# Tuning a minibinder against a Methylobacterium AMP-binding protein

The binder covered a stretch of an AMP-binding protein from Methylobacterium where helices, short strands and loops meet. This surface mixes hydrophobic side chains with polar groups and exposed backbone. The binder itself was a 68-residue minibinder with three helices.

Target sequence: MHFALDRRAEPDPAFAPPPLRLADAGGTPSGERRNRYARWALHEGLGEGDVVALLMRNQPDLLAIWQGLGSVGVTVAPLDLTLRGAALARSLDAIGPRHLFVDAGLAEILCGVQGLVSVQPLVWWHGGADFARIDLEIAEYDDAPLDPQESAPRRA

Starting binder: QKKKYELSEEEFEAFKEKFLKFVENFIEKFKDEEGWSEEDIAEIRRDALNQLKRWKKAGIVAEILALQ

Predicted complex (target, then binder):
Amino acid sequence: MHFALDRRAEPDPAFAPPPLRLADAGGTPSGERRNRYARWALHEGLGEGDVVALLMRNQPDLLAIWQGLGSVGVTVAPLDLTLRGAALARSLDAIGPRHLFVDAGLAEILCGVQGLVSVQPLVWWHGGADFARIDLEIAEYDDAPLDPQESAPRRA
Amino acid sequence: QKKKYELSEEEFEAFKEKFLKFVENFIEKFKDEEGWSEEDIAEIRRDALNQLKRWKKAGIVAEILALQ
Repeated sequence: MHFALDRRAEPDPAFAPPPLRLADAGGTPSGERRNRYARWALHEGLGEGDVVALLMRNQPDLLAIWQGLGSVGVTVAPLDLTLRGAALARSLDAIGPRHLFVDAGLAEILCGVQGLVSVQPLVWWHGGADFARIDLEIAEYDDAPLDPQESAPRRA
Repeated sequence: QKKKYELSEEEFEAFKEKFLKFVENFIEKFKDEEGWSEEDIAEIRRDALNQLKRWKKAGIVAEILALQ
């Protein structure tokens, strides 16, 4: 893949800025992207009783995450972005997430809970970072509608 | 085997109203730019109700309320 033309000039292997400007992506990205998030969750062994927490700004990709994870029974827990330190750590410990998605621009908030939180979710970056990029990770998964077996929680 | 924290019905209904208003604001903010159809919007609303059920079943509504 050719990423050398991006004038963002970041040394990170972080990809093009478009992921954080979902309004410019056009169409209904949640339709196909939600299926990728759902399959990621299935591959990670997530389902009923599991929680994924979000430390993310209000943005269209929240819908894809919410609908995708919800379609396989996973509970999405959005965090209040005004919390810091011990208060944020306490909320994370009470929620008990197995995974945490963090907008790369909010990394400083996450750093503030280091050493204060007892739960140890797997942390995924949303945009910006060099590794553990959930927005890139889902590209490895099919975006076709889920088979009935895959979407068990939506029985009604 | 201890159950999660229990909220009063009034507390849960207040949170539900606040969350559904957030969902409507989210729809209004993004629907035109994302090109969401009426069917998409109906699905978003339906999924929001399902999410409330998940939060209540998981016993984490109080933690989400505290984040406000």

All structures and outcomes here were computed with a structure prediction model, and none was measured. Each trial mutated the best binder so far, called the template, and was compared with it.

## Trial 1: F19L, N50A and L65M

With F19L, N50A and L65M, predicted affinity rose. In the binder's first helix, F19 had rested against the target's W66, a contact the smaller leucine did not keep. Positions 50 and 65, in the second and third helices, had no steady contact before or after.

Elsewhere, the binder's K57 lost its salt bridge to target E48, while its Q51 gained packing against target T75 and V76 and a hydrogen bond to the V74 backbone. Better seating of Q51 may explain the gain, though no single mutation can be credited. This variant became the template.

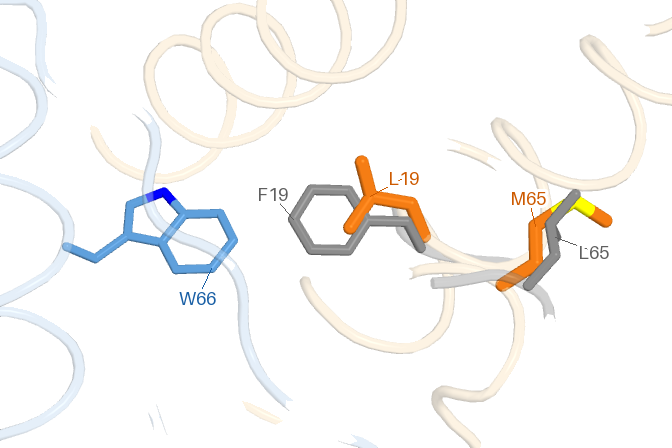
F19L and L65M with target W66, showing old side chains in gray, new ones in orange and target residues in blue. Here and below, any dashes link polar atoms that lie close in one sampled model; the discussion ignores those that don't recur across predictions.

## Trial 2: Q51M

Q51M left predicted affinity about the same. From the binder's second helix, glutamine had packed against target W66, T75 and V76 and hydrogen-bonded to the backbone of V74 and V76. Methionine kept the packing without those bonds, and the binder's R54 gained a salt bridge to target E48. A flexible side chain of similar size apparently filled the space well enough, but the template kept Q51.

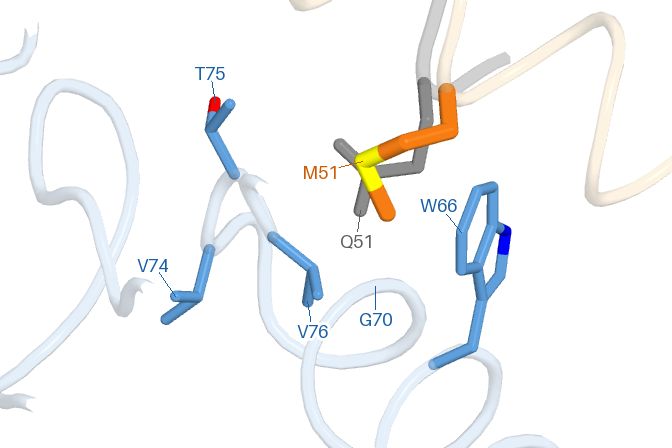
Q51M among target W66, G70, V74, T75 and V76.

## Trial 3: F26P, E34M and D47E

The calculation disfavored F26P, E34M and D47E together. In the binder's first helix, proline retained F26's contacts with target N58 and L63 but lost Q59, while M34 added target P29 to the existing P60 contact. In the second helix, E47 still touched target Q67 but lacked D47's hydrogen bonds to Q67 and W66.

The binder's F22 also left target N58, although its L19 and L67 gained packing. Proline tends to disrupt helices, so either strain or the missing bonds could have contributed. The template was unchanged.

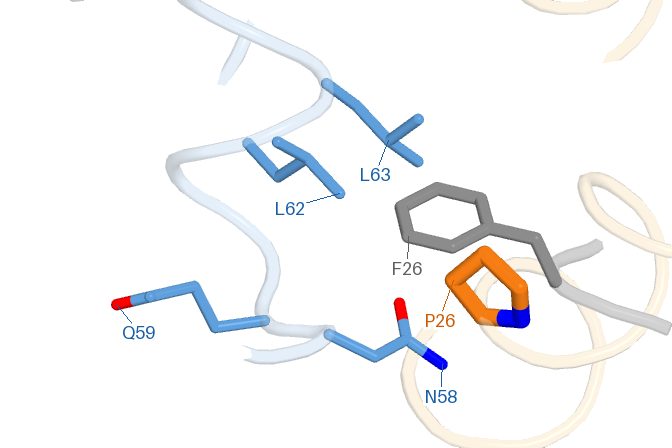
F26P beside target N58, Q59, L62 and L63.

## Trial 4: F30D, E43Y and Q51L

Predicted affinity fell sharply with F30D, E43Y and Q51L. The model could not place this binder reliably, so only the old contacts offer clues. F30, in the first helix, had covered target N58, Q59 and P60, and E43, in the second, had formed a salt bridge with target R34. The mutations swapped a ring for a small acid, removed the salt bridge's negative charge and took away Q51's hydrogen-bonding amide. Any of these could have mattered, and none was kept.

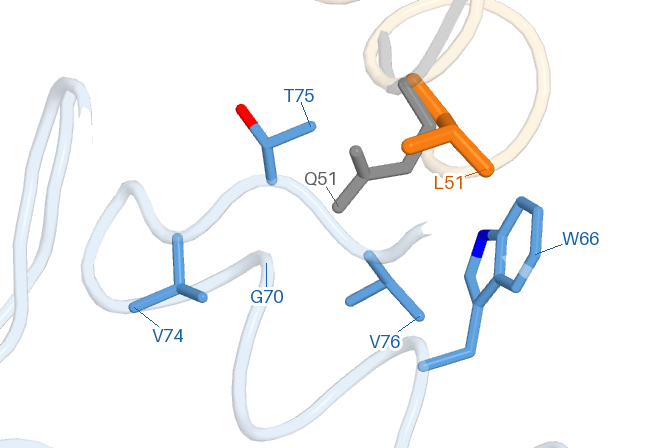
Q51L laid onto the template's pose, with target W66, G70, V74, T75 and V76.

## Trial 5: E34W, K53Q and R54S

The binder carrying E34W, K53Q and R54S was predicted to bind much more weakly, and its pose shifted. The bulky W34 kept E34's contact with target P60 and also reached G26 and G27. In the second helix, Q53 only grazed target A156, where lysine had made no steady contact.

The binder's R54 had lain along target G70, G73 and T75, hydrogen-bonding to the G70 backbone, whereas serine offered just a hydrogen bond to T75. Added bulk at one site and lost reach at another may have displaced the binder. The variant was dropped.

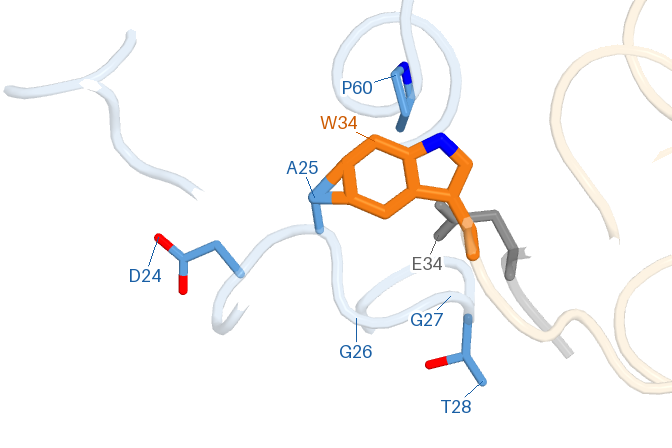
E34W near target D24 through T28 and P60.

## Trial 6: I44D, R46K and Q51W

I44D, R46K and Q51W, all in the binder's second helix, were strongly disfavored by the calculation. No dependable binding arrangement emerged. I44 had packed against target L63, a hydrophobic neighbor poorly suited to aspartate, while R46 had made no steady contact. Tryptophan may also have been too large for Q51's space between target W66 and V76. These effects could not be separated, and the template stood.

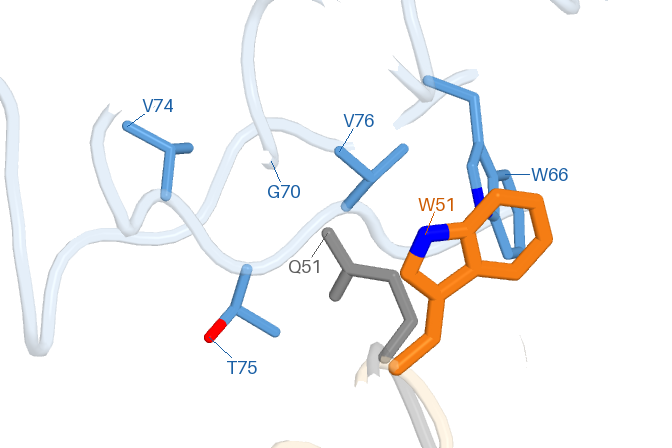
Q51W overlaid on the template's pose, with target W66, G70, V74, T75 and V76.

## Trial 7: F26W, D47F and K53A

F26W, D47F and K53A brought a large fall in predicted affinity. The pose moved, with the binder's W26 trading target N58 for P60 while keeping Q59 and L63. F47 packed against target L22, Q67 and G70 but lacked D47's hydrogen bonds, and A53 merely brushed target F15 and P17.

The larger rings may have forced a poorer fit, which a new salt bridge from binder R54 to target E48 did not rescue. Nothing was carried forward.

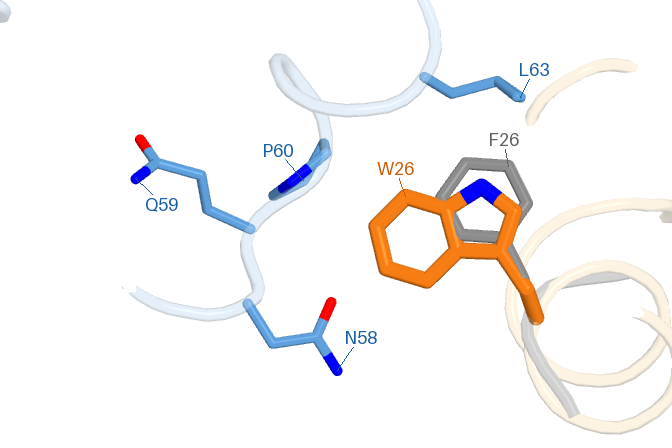
F26W with target N58, Q59, P60 and L63, the old binder laid onto the new pose.

## Trial 8: E34L, Q51H and A66Y

With E34L, Q51H and A66Y, the design was predicted to bind more weakly. The binder's L34 still touched target P60. H51 kept glutamine's packing and its bond to the target's V76 backbone, but exchanged the V74 hydrogen bond for one to W66. In the binder's tail, A66 had sat against target D80, which tyrosine scarcely reached. These modest changes do not clearly explain the decline. The template remained as it was.

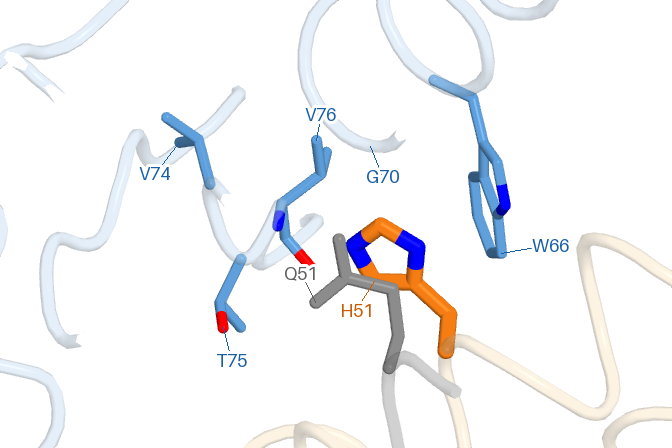
Q51H alongside target W66, G70, V74, T75 and V76.

## Trial 9: Q51N

Q51N alone made predicted affinity fall steeply. Asparagine has glutamine's amide on a chain one carbon shorter. It still hydrogen-bonded to the target's V76 backbone, but lost the V74 bond and the packing against W66, T75 and V76. Since methionine had managed without an amide, reach probably mattered more here than that group alone. Glutamine stayed.

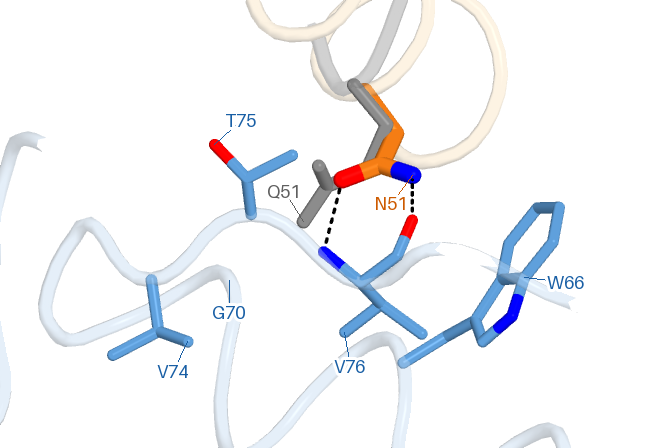
Q51N with target W66, G70, V74, T75 and V76.

## Trial 10: Q51I

The calculation heavily disfavored Q51I. It produced no trustworthy pose to compare with glutamine's fit against target W66 and V74 to V76. Isoleucine is hydrophobic, like the tolerated methionine, but it is shorter and branches next to the backbone. That suggests a problem of shape, and the mutation was discarded.

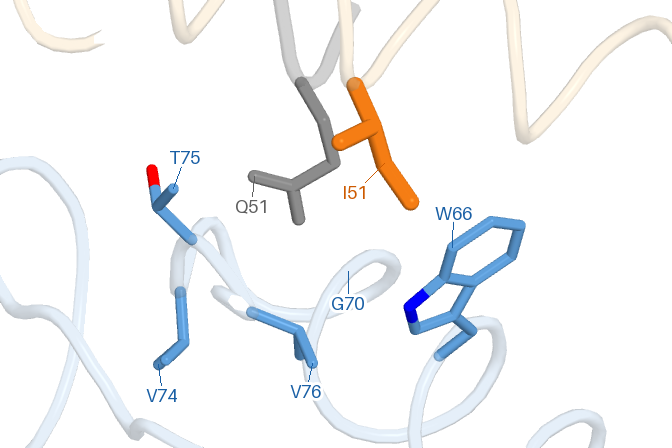
Q51I and target W66, G70, V74, T75 and V76.

## Trial 11: R54S

On its own, R54S lowered predicted affinity. Serine still touched target T75, but lost arginine's contacts with G70 and G73, including the hydrogen bond to the G70 backbone. The binder's Q51 also lost its packing on T75.

Arginine's long chain and hydrogen-bond donors seem suited to this glycine-rich surface, where the backbone is accessible. The loss was smaller than in trial 5, suggesting that the other mutations there added to it. The template kept R54.

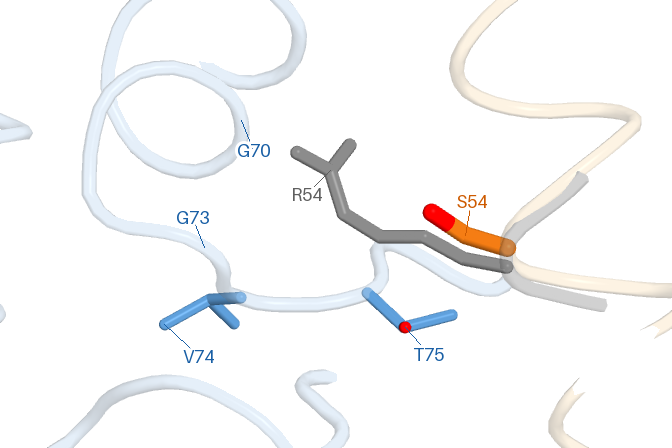
R54S facing target G70, G73, V74 and T75.

## Trial 12: Q51E

Predicted affinity was essentially unchanged by Q51E. Glutamate retained the packing and backbone hydrogen bond at target V76, but gave up W66, T75 and the V74 bond. The binder's R54 also lost its bond to the target's G70 backbone. The contacts do not explain why this cost so little, although glutamate closely matches glutamine in length and shape. It did not replace Q51.

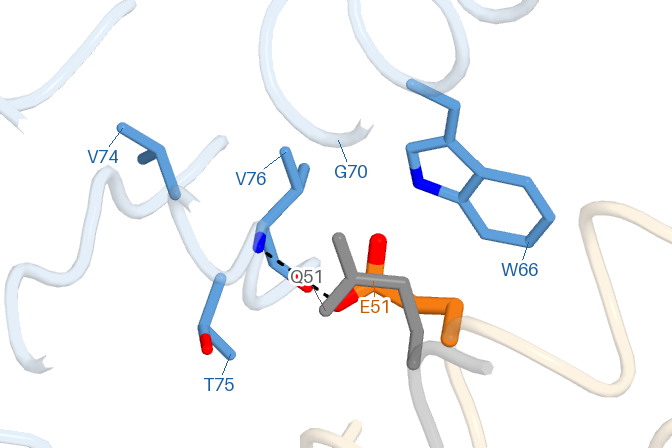
Q51E next to target W66, G70, V74, T75 and V76.

## Trial 13: Q51K

The Q51K variant was predicted to bind far more weakly. Lysine packed against target W66 and hydrogen-bonded to its backbone, abandoning V74, T75 and V76. The binder's D47 and R54 also lost their hydrogen bonds to target Q67 and G70, respectively. A longer, positively charged chain seems to have fitted poorly and unsettled its neighbors. The template was retained.

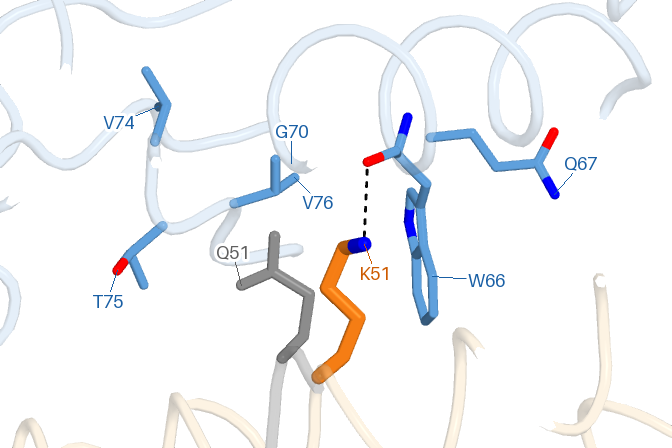
Q51K amid target W66, Q67, G70, V74, T75 and V76.

## Trial 14: F22Y

With F22Y, the binder was predicted to bind more tightly. F22, in its first helix, had packed against N58 in a target loop. Tyrosine preserved that contact and added a hydrogen bond to the same residue. The likely benefit was a hydroxyl placed beside a polar partner without sacrificing the ring's fit. This design became the new template.

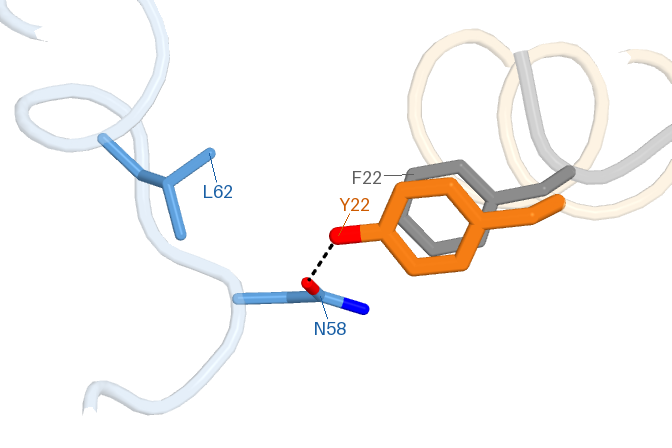
F22Y beside target N58 and L62.

## Trial 15: K56R, E63H and I64L

K56R, E63H and I64L made little difference to predicted affinity. Binder position 56 had no steady contact as either lysine or arginine. In the third helix, H63 packed against target A94 and I95 just as glutamate had, while L64 kept target A77 and exchanged P78 for I95. The binder's A66 lost its contact with target D80. Packing was largely preserved, which may explain the even result, and the mutations were not adopted.

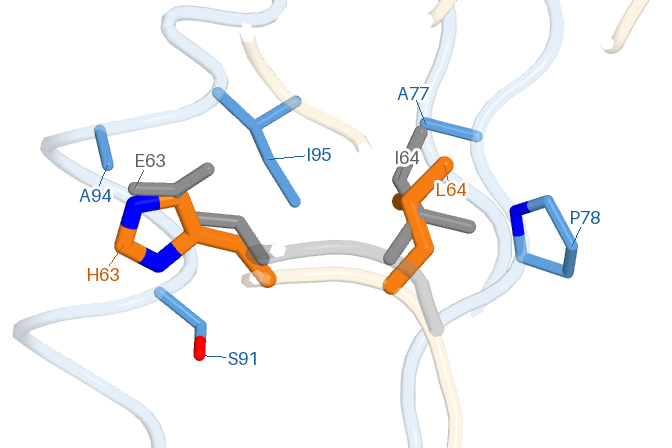
E63H and I64L with target A77, P78, S91, A94 and I95.

## Trial 16: I64L

By itself, I64L was neither favored nor disfavored by the calculation. Leucine stayed against target A77 but lost P78, and the binder's R54 lost a hydrogen bond to the target's G73 backbone. This site apparently accepted either hydrophobic shape. The template kept isoleucine.

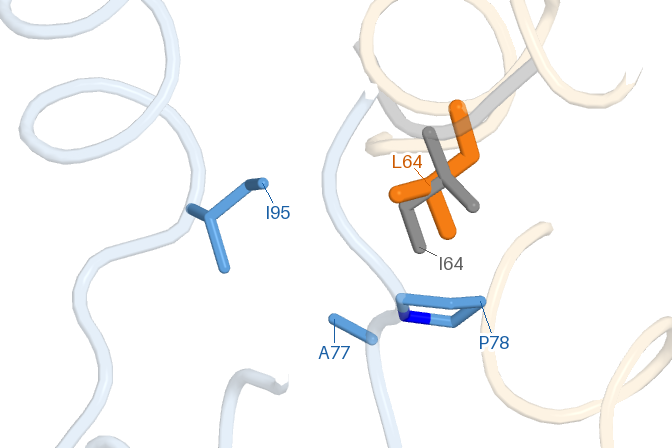
I64L near target A77, P78 and I95.

## The resulting design

The best design came from trial 14 and carried F19L, F22Y, N50A and L65M. Its interface was confidently modelled, and its predicted affinity was far higher than the starting binder's.

Final binder: QKKKYELSEEEFEAFKEKLLKYVENFIEKFKDEEGWSEEDIAEIRRDALAQLKRWKKAGIVAEIMALQ

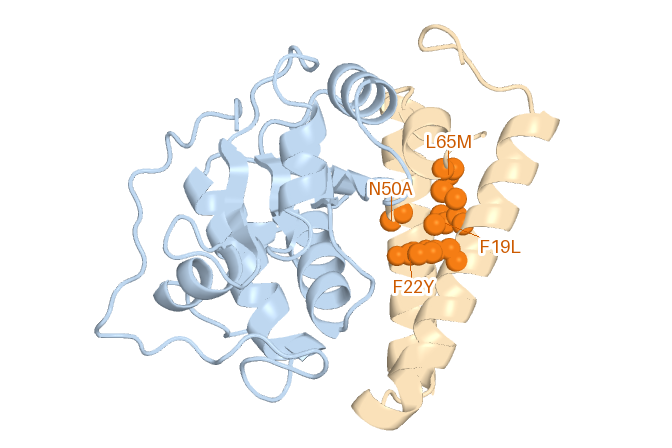
The whole final complex, with the target in pale blue, the binder in pale orange and side chains that differ from the start as orange spheres.

## What this target wants from a binder

The predictions favor aromatic rings on the binder's first helix. Y22 both packed against and hydrogen-bonded to target N58, while F26 and F30 covered the patch from N58 to L63.

On the second helix, they favor a medium-length, flexible side chain at position 51, facing target W66 and V74 to V76. Glutamine, methionine and glutamate performed similarly there. At position 54, arginine's reach to the backbone of target G70 and G73 was preferred to serine.

Around this core, the binder's E43 paired with target R34, D47 hydrogen-bonded to Q67, W36 and I44 covered L63, and W55 packed against W66 and P78. None of these was tested alone. The third helix lay against target A77, P78, A94 and I95, and accepted isoleucine or leucine at position 64.

The clearest changes to avoid are asparagine, isoleucine or lysine at binder position 51, and serine at 54. The predictions also discourage proline at 26, bulkier rings at 26, 34, 47 or 51, and aspartate at 30 or 44, though that evidence came only from combined mutations.